# Editing a minibinder against an ArsR/SmtB regulator

A lysine stands out on a helix of the target, an ArsR/SmtB family metalloregulatory transcription factor from Corynebacterium. Arginines nearby add to its positive charge, and a 93-residue minibinder meets this surface with two helices and a loop. All structures here, and all verdicts on whether an edit helps or harms binding, come from computation rather than measurement.

Target sequence: MHEDKKLRNGSPKRVPSDHVHVPAITESGSLELAAAEVLKLLADPTRIRIILTLGKAEEMSVNEISATVAKRPATVSQHLAKMRLARMVTTRHQGTSVYYSLTDEHAIQLISEAMNQAEHAVSAEALSRTHTHDN

Starting binder: SDELEEILKKLKKKIKDLLKYIEEKEKEKPTEEIEELKIAAKELKKYSEIFEEDLKEEKKEDEDDDDVVSKEEKLDTMEEILNELDQIEELAQ

Predicted structure:
């Protein structure tokens, strides 16, 4: 009787469509922690370049990515492993070759907004320096 | 490097033990779920091999800092692999 709940854990997972409202685990700290991990993953210029590169292509091998972002294949492979673990990229295997693609458009959208924010900050700093030099 | 070697040894042991356990479960009852767990564990094995190969290469003193993943990030990624292995083990029970 106390074990009934544990034995039926698999059954409740197949009914997300029956409960359309978000359960409590998505309201607070666990979702915020997951979002922070996504942002932490994006906080690397090489990974940003990899994401931008993958956004322009349907899929790419490690060697193609390496050539495009000008980093060693070993470095790129380590970044891709981290991104794959976070489900930011997916893989397709063809023989011994592995091809990477973005899982969805969220990474590109987040990076685009971050780049927009960075551009605004650089422009504001330039205006501030110009103002101090003129005055 | 000693810290990197230590976590790598832990990864390799866990992967070996997990694959042996999964293969034993597969012998008892081959299911699609067990096969998926085996595939997932083998993918994590390939990622650990990337870090093993990296660690065995002597660090080249003339390499660009941007062309090297930091020790902290390597440790973090390998810890994430350990966490995924723990999840696979739990699902295989």
């Amino acid at each position: 009787m106390h074990e009934d709940k544990k034995l039926r854990n698999g059954s409740p997972k197949r009914v997300p469509s029956d409960h359309v409202h978000v359960p409590a685990i998505t309201e607070s700290g666990s979702l915020e922690l997951a979002a922070a991990e996504v942002l932490k993953l994006l906080a690397d210029p090489t990974r940003i370049r990899i994401i931008l590169t993958l956004g322009k292509a349907e899929e790419m091998s490690v060697n193609e990515i390496s050539a495009t972002v000008a980093k060693r294949p070993a470095t790129v492979s380590q970044h891709l492993a981290k991104m794959r673990l976070a489900r930011m990229v997916t893989t397709r295997h063809q023989g011994t070759s592995v091809y990477y693609s973005l899982t969805d458009e969220h990474a590109i959208q987040l990076i685009s907004e971050a780049m927009n924010q960075a551009e605004h900050a650089v422009s504001a700093e330039a205006l501030s320096r110009t103002h101090t030099h003129d005055n | 490097s000693d810290e990197l070697e230590e976590i790598l040894k832990k990864l390799k042991k866990k992967i070996k033990d997990l694959l042996k356990y999964i293969e034993e479960k597969e012998k008892e009852k081959p299911t699609e779920e067990i096969e998926e767990l085996k595939i997932a564990a083998k993918e994590l094995k390939k990622y650990s091999e990337i870090f093993e190969e990296d660690l065995k290469e002597e660090k080249k003193e003339d390499e660009d800092d941007d062309d090297v993943v930091s020790k902290e990030e390597k440790l973090d990624t390998m810890e994430e692999i350990l966490n995924e292995l723990d999840q696979i083990e739990e699902l295989a029970q």

The lysine is target K82, surrounded at the start by E73, D76, T77 and E80 of the binder's third helix. The binder's second helix runs past target S77, Q78, A81 and R84, while its acidic loop meets target K71, R72 and T75. Every edit is made in the binder, and each mutant is built from and compared with the running best, initially the starting design.

## Mutant 1

Q: What does E43->S + K74->H + T77->W do?

A: It is predicted to destabilize the complex greatly, and no reliable binding arrangement emerges. Serine cannot reproduce binder E43's salt bridge to target R84, and tryptophan may crowd target K82, where threonine fitted. Binder K74 only grazed target Q78.

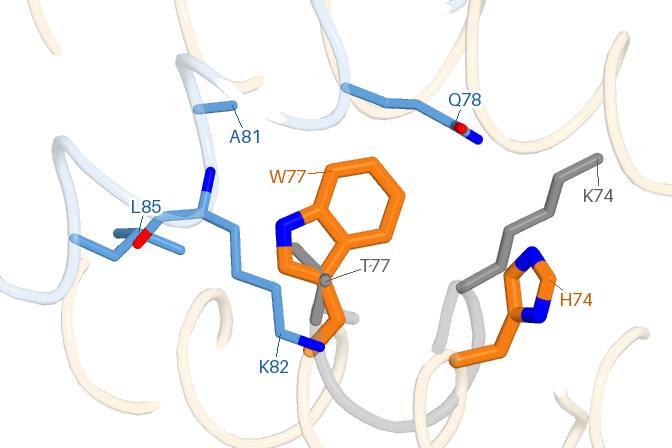
T77->W and K74->H near target Q78, A81, K82 and L85, with old side chains gray, new ones orange and target residues blue. Throughout, dashed lines are the polar contacts of just the one model drawn; some don't hold up in repeat predictions, and the text doesn't count them.

## Mutant 2

Q: How does I50->V + K74->Q fare?

A: It is computed to be favorable and becomes the running best. In the binder's second helix, the smaller valine keeps isoleucine's contact with target S77 and adds target A74. Glutamine, like lysine, just brushes target Q78.

Elsewhere, binder E43 settles against target T91 and H93 and binder D54 gains a salt bridge to target R72, although binder I81 loosens from target L85. The helix may sit more snugly, but neither edit can be credited alone.

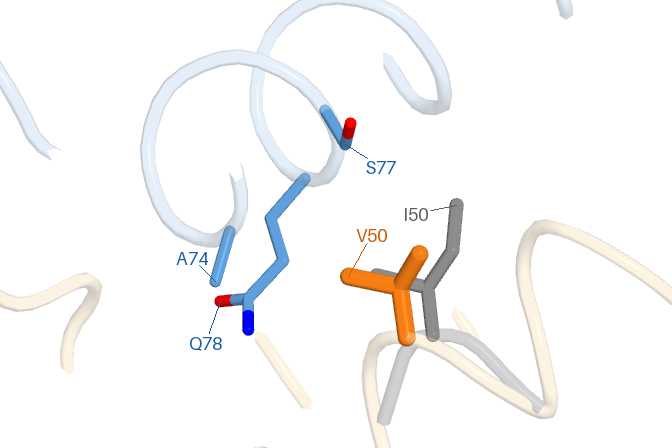
I50->V beside target A74, S77 and Q78.

## Mutant 3

Q: What follows from E36->D + F51->L + V68->L?

A: The calculation strongly disfavors it and cannot place the binder with confidence. Binder E36 had no lasting contact, and binder V68 only skimmed target R72 and T75. Binder F51 rested against target Q78, so losing its broad ring is a plausible cause.

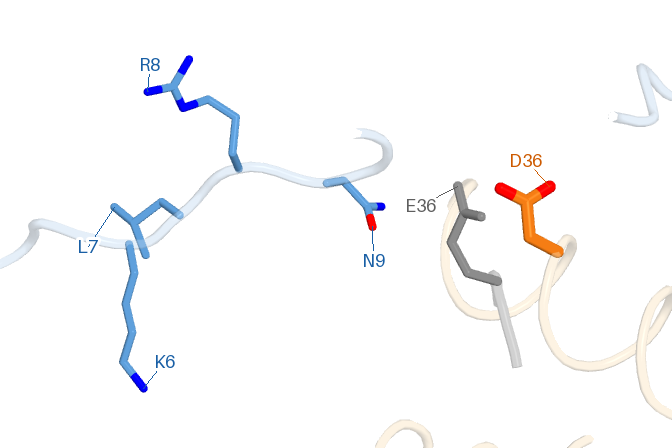
E36->D with target K6, L7, R8 and N9.

## Mutant 4

Q: What is the effect of E33->D + E73->R + I81->V?

A: The predicted effect is strongly negative, with no dependable structure. Binder E73 lay near the like-charged target D44, but also paired with target R47 and touched target K82. Arginine would face both with another positive charge. Binder E33 had no stable contact, and binder I81 hardly reached target L85.

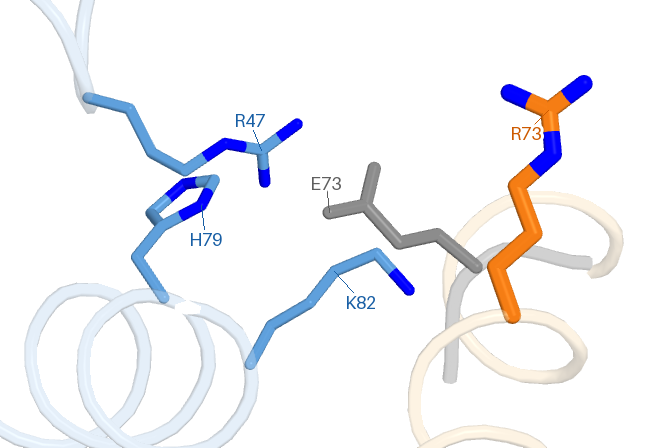
E73->R laid onto the earlier pose, near target R47, H79 and K82.

## Mutant 5

Q: What happens with E33->N + E80->P?

A: It is predicted to weaken binding sharply, leaving the binder's position uncertain. With binder E33 making no regular contact, suspicion falls on position 80. Proline removes a salt bridge to target K82 and, lacking a backbone amide hydrogen, may distort the third helix.

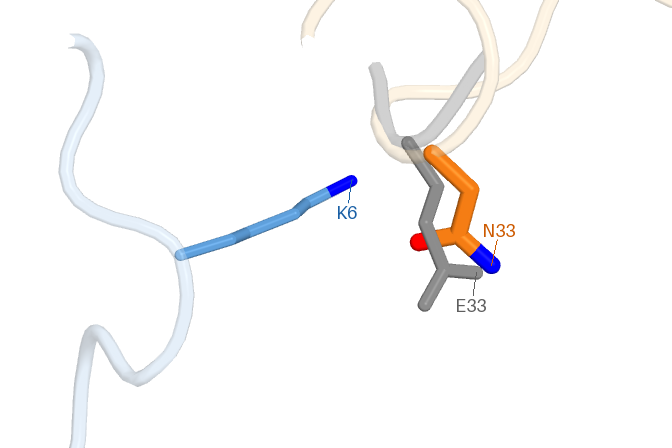
E33->N laid onto the earlier pose, near target K6.

## Mutant 6

Q: What does the calculation make of E33->Y + D54->N + D66->Q?

A: The mutant is heavily disfavored and has no convincing placement. Binder D54 made a salt bridge to target R72 and a hydrogen bond to target Q78; asparagine can hydrogen-bond but lacks the charge. Binder D66 only glanced off target T46, K71 and T75, and E33 had no settled partner. Removing three acids may also reduce attraction to this basic site.

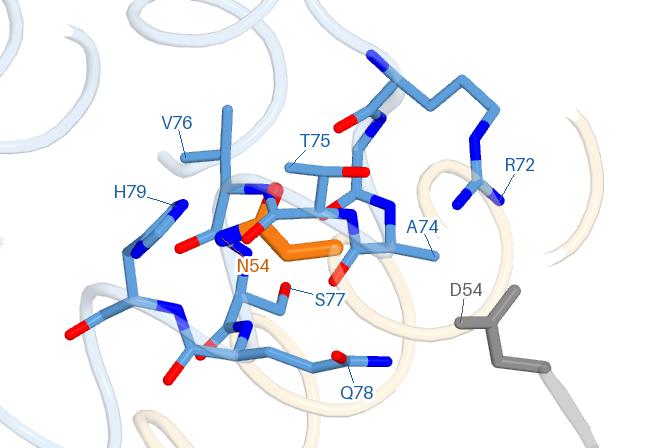
D54->N laid onto the earlier pose, near target R72, T75 and Q78.

## Mutant 7

Q: Where does A40->H + I81->M + Q87->R lead?

A: It is predicted to stabilize the complex and takes over as the running best. Binder M81 lies against target L85, which isoleucine was scarcely reaching; a long, flexible, nonpolar side chain suits such a gap. Binder H40 brushes target R84 and R87, where alanine had no lasting contact. Binder position 87 remains without a partner. Methionine offers the clearest explanation, though it is not tested alone.

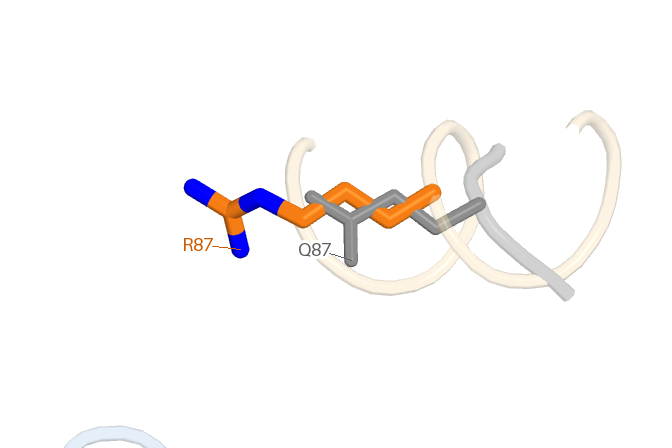
Q87->R, with no target residue close enough to be drawn.

## Mutant 8

Q: How does K46->E + E73->Q + E84->I compare?

A: It is computed to be highly unfavorable, and the complex cannot be modelled reliably. The edits remove two acids that formed salt bridges: binder E73 with target R47, and binder E84 with target R87. Isoleucine might preserve the latter's contact with target L85, but not its charge pairing. Binder K46 only skirted target T96 and V98.

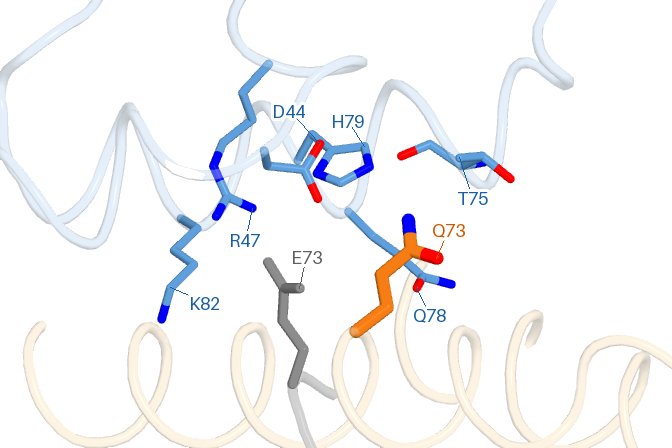
E73->Q laid onto the earlier pose, near target D44, R47 and K82.

## Mutant 9

Q: What comes of T77->R + M81->S?

A: A large weakening of binding is predicted, with no trustworthy arrangement. Arginine puts a bulky positive group where binder T77 touched target K82, and serine is probably too short and polar to replace methionine against target L85.

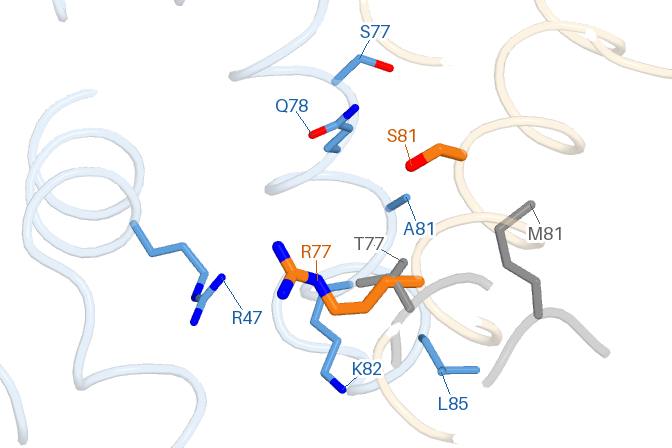
T77->R and M81->S near target R47, K82 and L85.

## Mutant 10

Q: What does L44->I + E57->D + D76->H change?

A: The predicted effect is about neutral, so the running best stays. Binder position 44 loses a faint contact with target L85, and the shorter acid at 57 gives up a salt bridge, now only grazing target R72. Binder H76 hydrogen-bonds to target K82 in place of aspartate's salt bridge. These two charge pairs appear dispensable here.

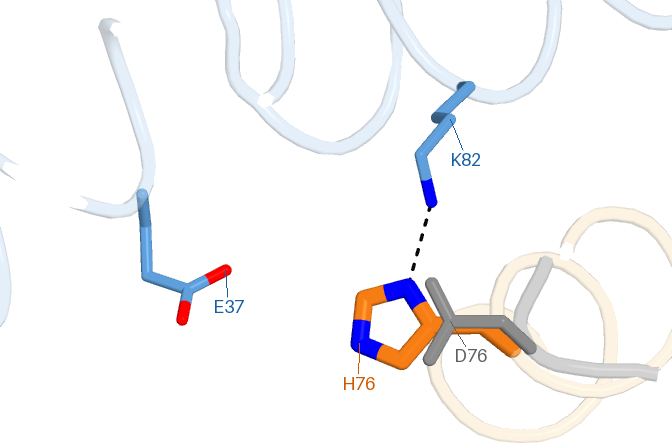
D76->H with target E37 and K82.

## Mutant 11

Q: What is the verdict on E43->K + E57->D + Q74->F?

A: It is predicted to destabilize the complex severely, and no credible placement is found. Binder E43 paired with target R84 and hydrogen-bonded to target T91 and H93; lysine reverses that charge. E57->D was tolerated in mutant 10, which points toward the lysine or toward the phenylalanine, replacing a glutamine at the fringe of target Q78.

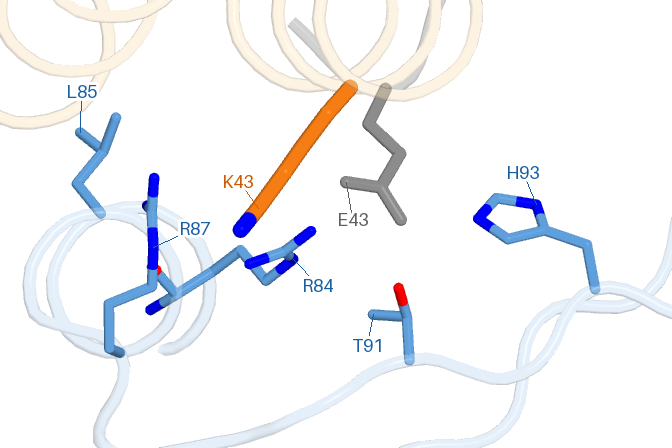
E43->K laid onto the earlier pose, near target R84, T91 and H93.

## Mutant 12

Q: How does E43->P + E80->D turn out?

A: The calculation disfavors it by a wide margin. Binder D80 keeps the salt bridge to target K82. Binder P43, however, merely leans against target R84, losing the salt bridge and the hydrogen bonds to target T91 and H93. Binder I39 also leaves target H93. The contacts implicate proline, which may strain the second helix too.

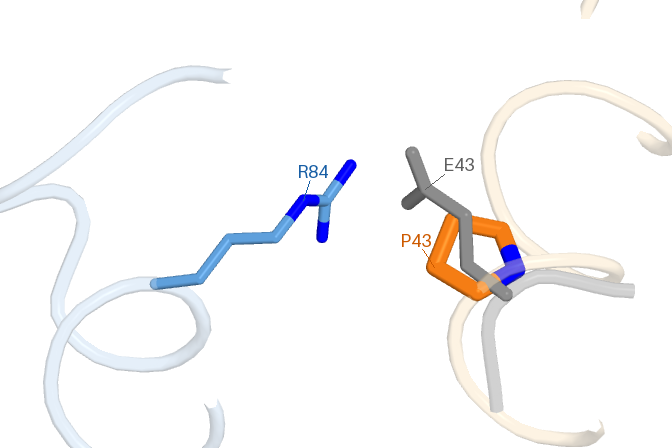
E43->P beside target R84, with the old binder laid onto the new pose.

## Mutant 13

Q: What results from E43->T + L44->N + D66->E?

A: It is computed to be unfavorable. Binder T43 keeps a hydrogen bond to target H93 but loses target R84 and T91. Binder position 44 shifts its faint contact from target L85 to R84, and binder E66 trades a backbone hydrogen bond to target K71 for salt bridges with target R49 and K71.

Binder E84 switches from target R87 to R84, binder H40 meets target D18, and binder K46 hydrogen-bonds to the backbone of target T96. These gains apparently fail to make up for the glutamate lost at 43.

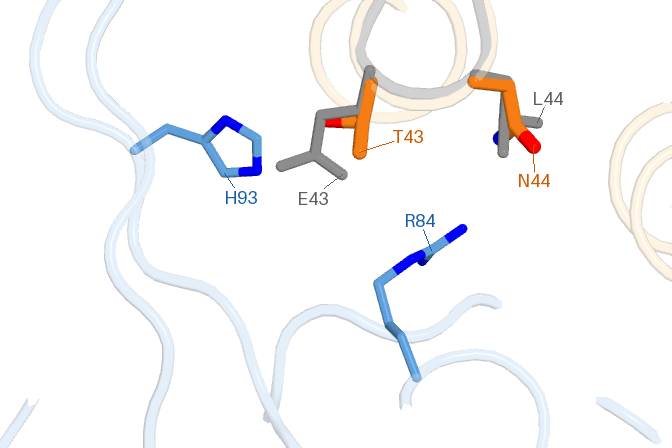
E43->T and L44->N near target R84 and H93, with the old binder laid onto the new pose.

## Mutant 14

Q: What about E43->G + V50->D + E73->D?

A: The predicted effect is very negative, and the binding arrangement is unresolved. Glycine erases binder E43's side-chain contacts, aspartate puts a charge where binder V50 nestled against target A74 and S77, and the shorter acid at 73 may not reach target R47. Any of these could be responsible.

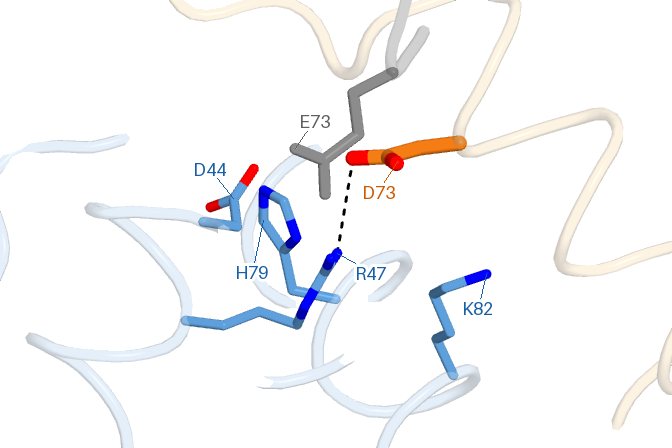
E73->D near target D44, R47, H79 and K82.

## Mutant 15

Q: How is D67->L + E80->I + M81->V judged?

A: It is predicted to weaken binding greatly, with no secure placement. In the loop, binder D67 formed a salt bridge to target R72 and hydrogen bonds to target R72 and T75, a role leucine's side chain cannot fill. Isoleucine also forfeits binder E80's pairing with target K82, and valine has less reach toward target L85.

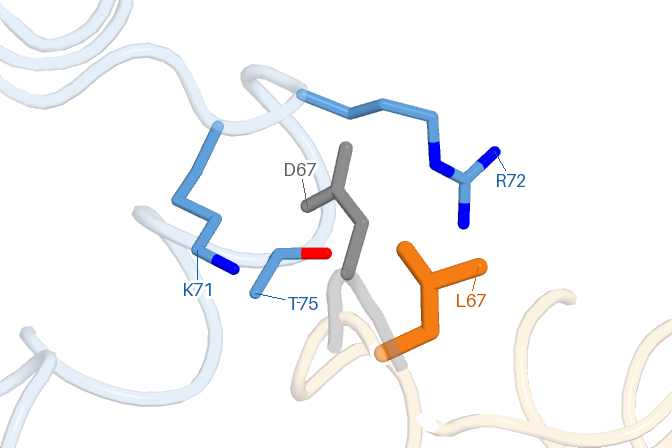
D67->L near target K71, R72 and T75.

## Mutant 16

Q: What does D66->E + D67->Y + M81->I bring?

A: It is computed to be very unfavorable. Binder Y67 rests against target P45 and K71, abandoning aspartate's bonds to target R72 and T75, and binder E66 loses its hold on target K71. Binder I81 still contacts target L85, and binder Q74 gains a hydrogen bond to target Q78, so the damage probably lies in the loop.

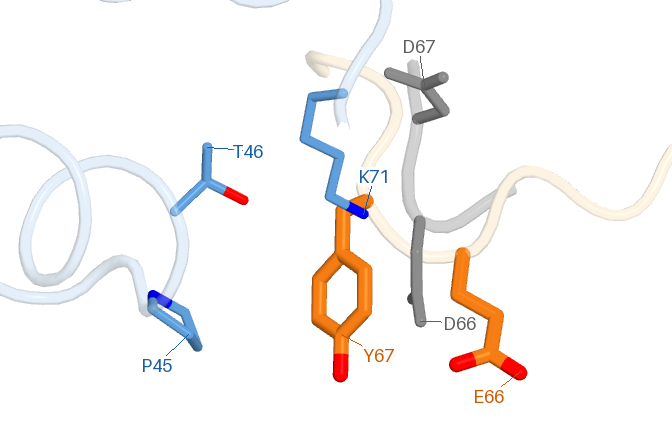
D67->Y and D66->E near target P45, T46 and K71, with the old binder laid onto the new pose.

## Mutant 17

Q: How does D54->N + E80->W + M81->E perform?

A: It is strongly disfavored by the calculation, which settles on no reliable structure. The binder loses the charges that paired D54 with target R72 and E80 with target K82, while glutamate at 81 offers a poor match for nonpolar target L85.

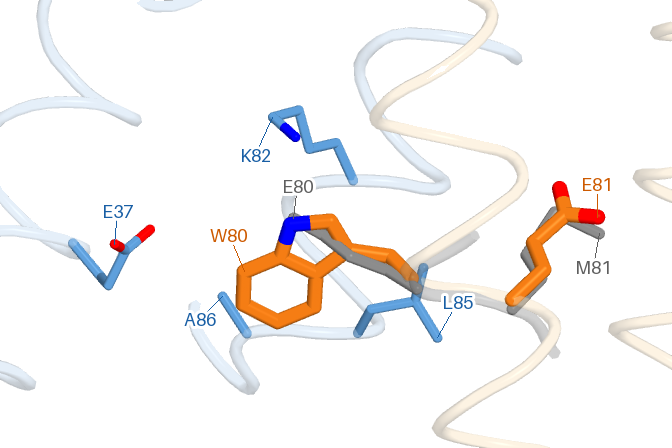
E80->W and M81->E laid onto the earlier pose, near target K82 and L85.

## Mutant 18

Q: What is the outcome of V68->E + E80->W?

A: It is predicted to destabilize the complex markedly, leaving the binder's placement in doubt. Binder V68 had only slight contact with target R72 and T75, so tryptophan displacing the salt bridge to target K82 is the readier explanation. Both mutants altering position 68 fare badly, however, so valine may help shape the loop.

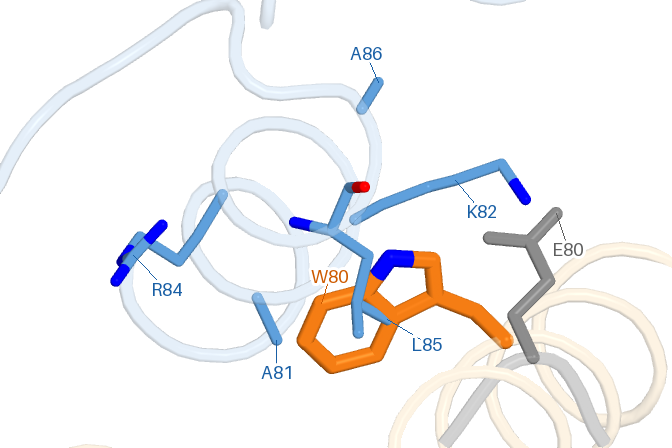
E80->W laid onto the earlier pose, near target K82, R84 and L85.

## What this target wants

The best design is mutant 7, carrying A40->H + I50->V + K74->Q + I81->M + Q87->R. It is predicted to bind far better than the start, with a confidently modelled interface.

Final binder: SDELEEILKKLKKKIKDLLKYIEEKEKEKPTEEIEELKIHAKELKKYSEVFEEDLKEEKKEDEDDDDVVSKEEQLDTMEEMLNELDRIEELAQ

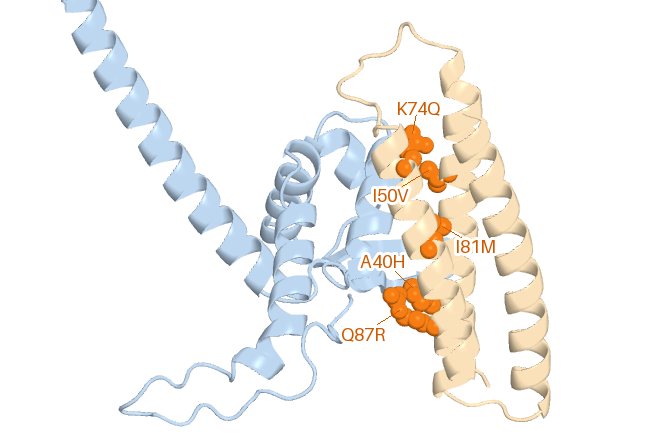
The final complex, with the target pale blue, the binder pale orange and side chains that differ from the start as orange spheres.

Because edits came in groups, individual preferences are inferences. The predictions chiefly favor binder acids facing the target's basic residues: E43 at R84, D54 and D67 at R72, E73 at R47, and E80 at K82. Binder E43 and D67 also supply hydrogen-bond networks. Binder E84's pairing with target R87 is less certain in value, and positions 57 and 76 appear more forgiving.

Between the charges, the predictions favor close-fitting, uncharged binder side chains: valine at 50 against target A74 and S77, phenylalanine at 51 against target Q78, compact threonine at 77 beside target K82, and methionine at 81 against target L85. Binder Y47, lying against target A81 and R84 and hydrogen-bonding to target Y100, is never varied.

The predictions argue against neutralizing or reversing the main acids, putting proline in the contacting helices, adding bulk at binder position 77, and placing charged or small polar groups at the binder's nonpolar contacts.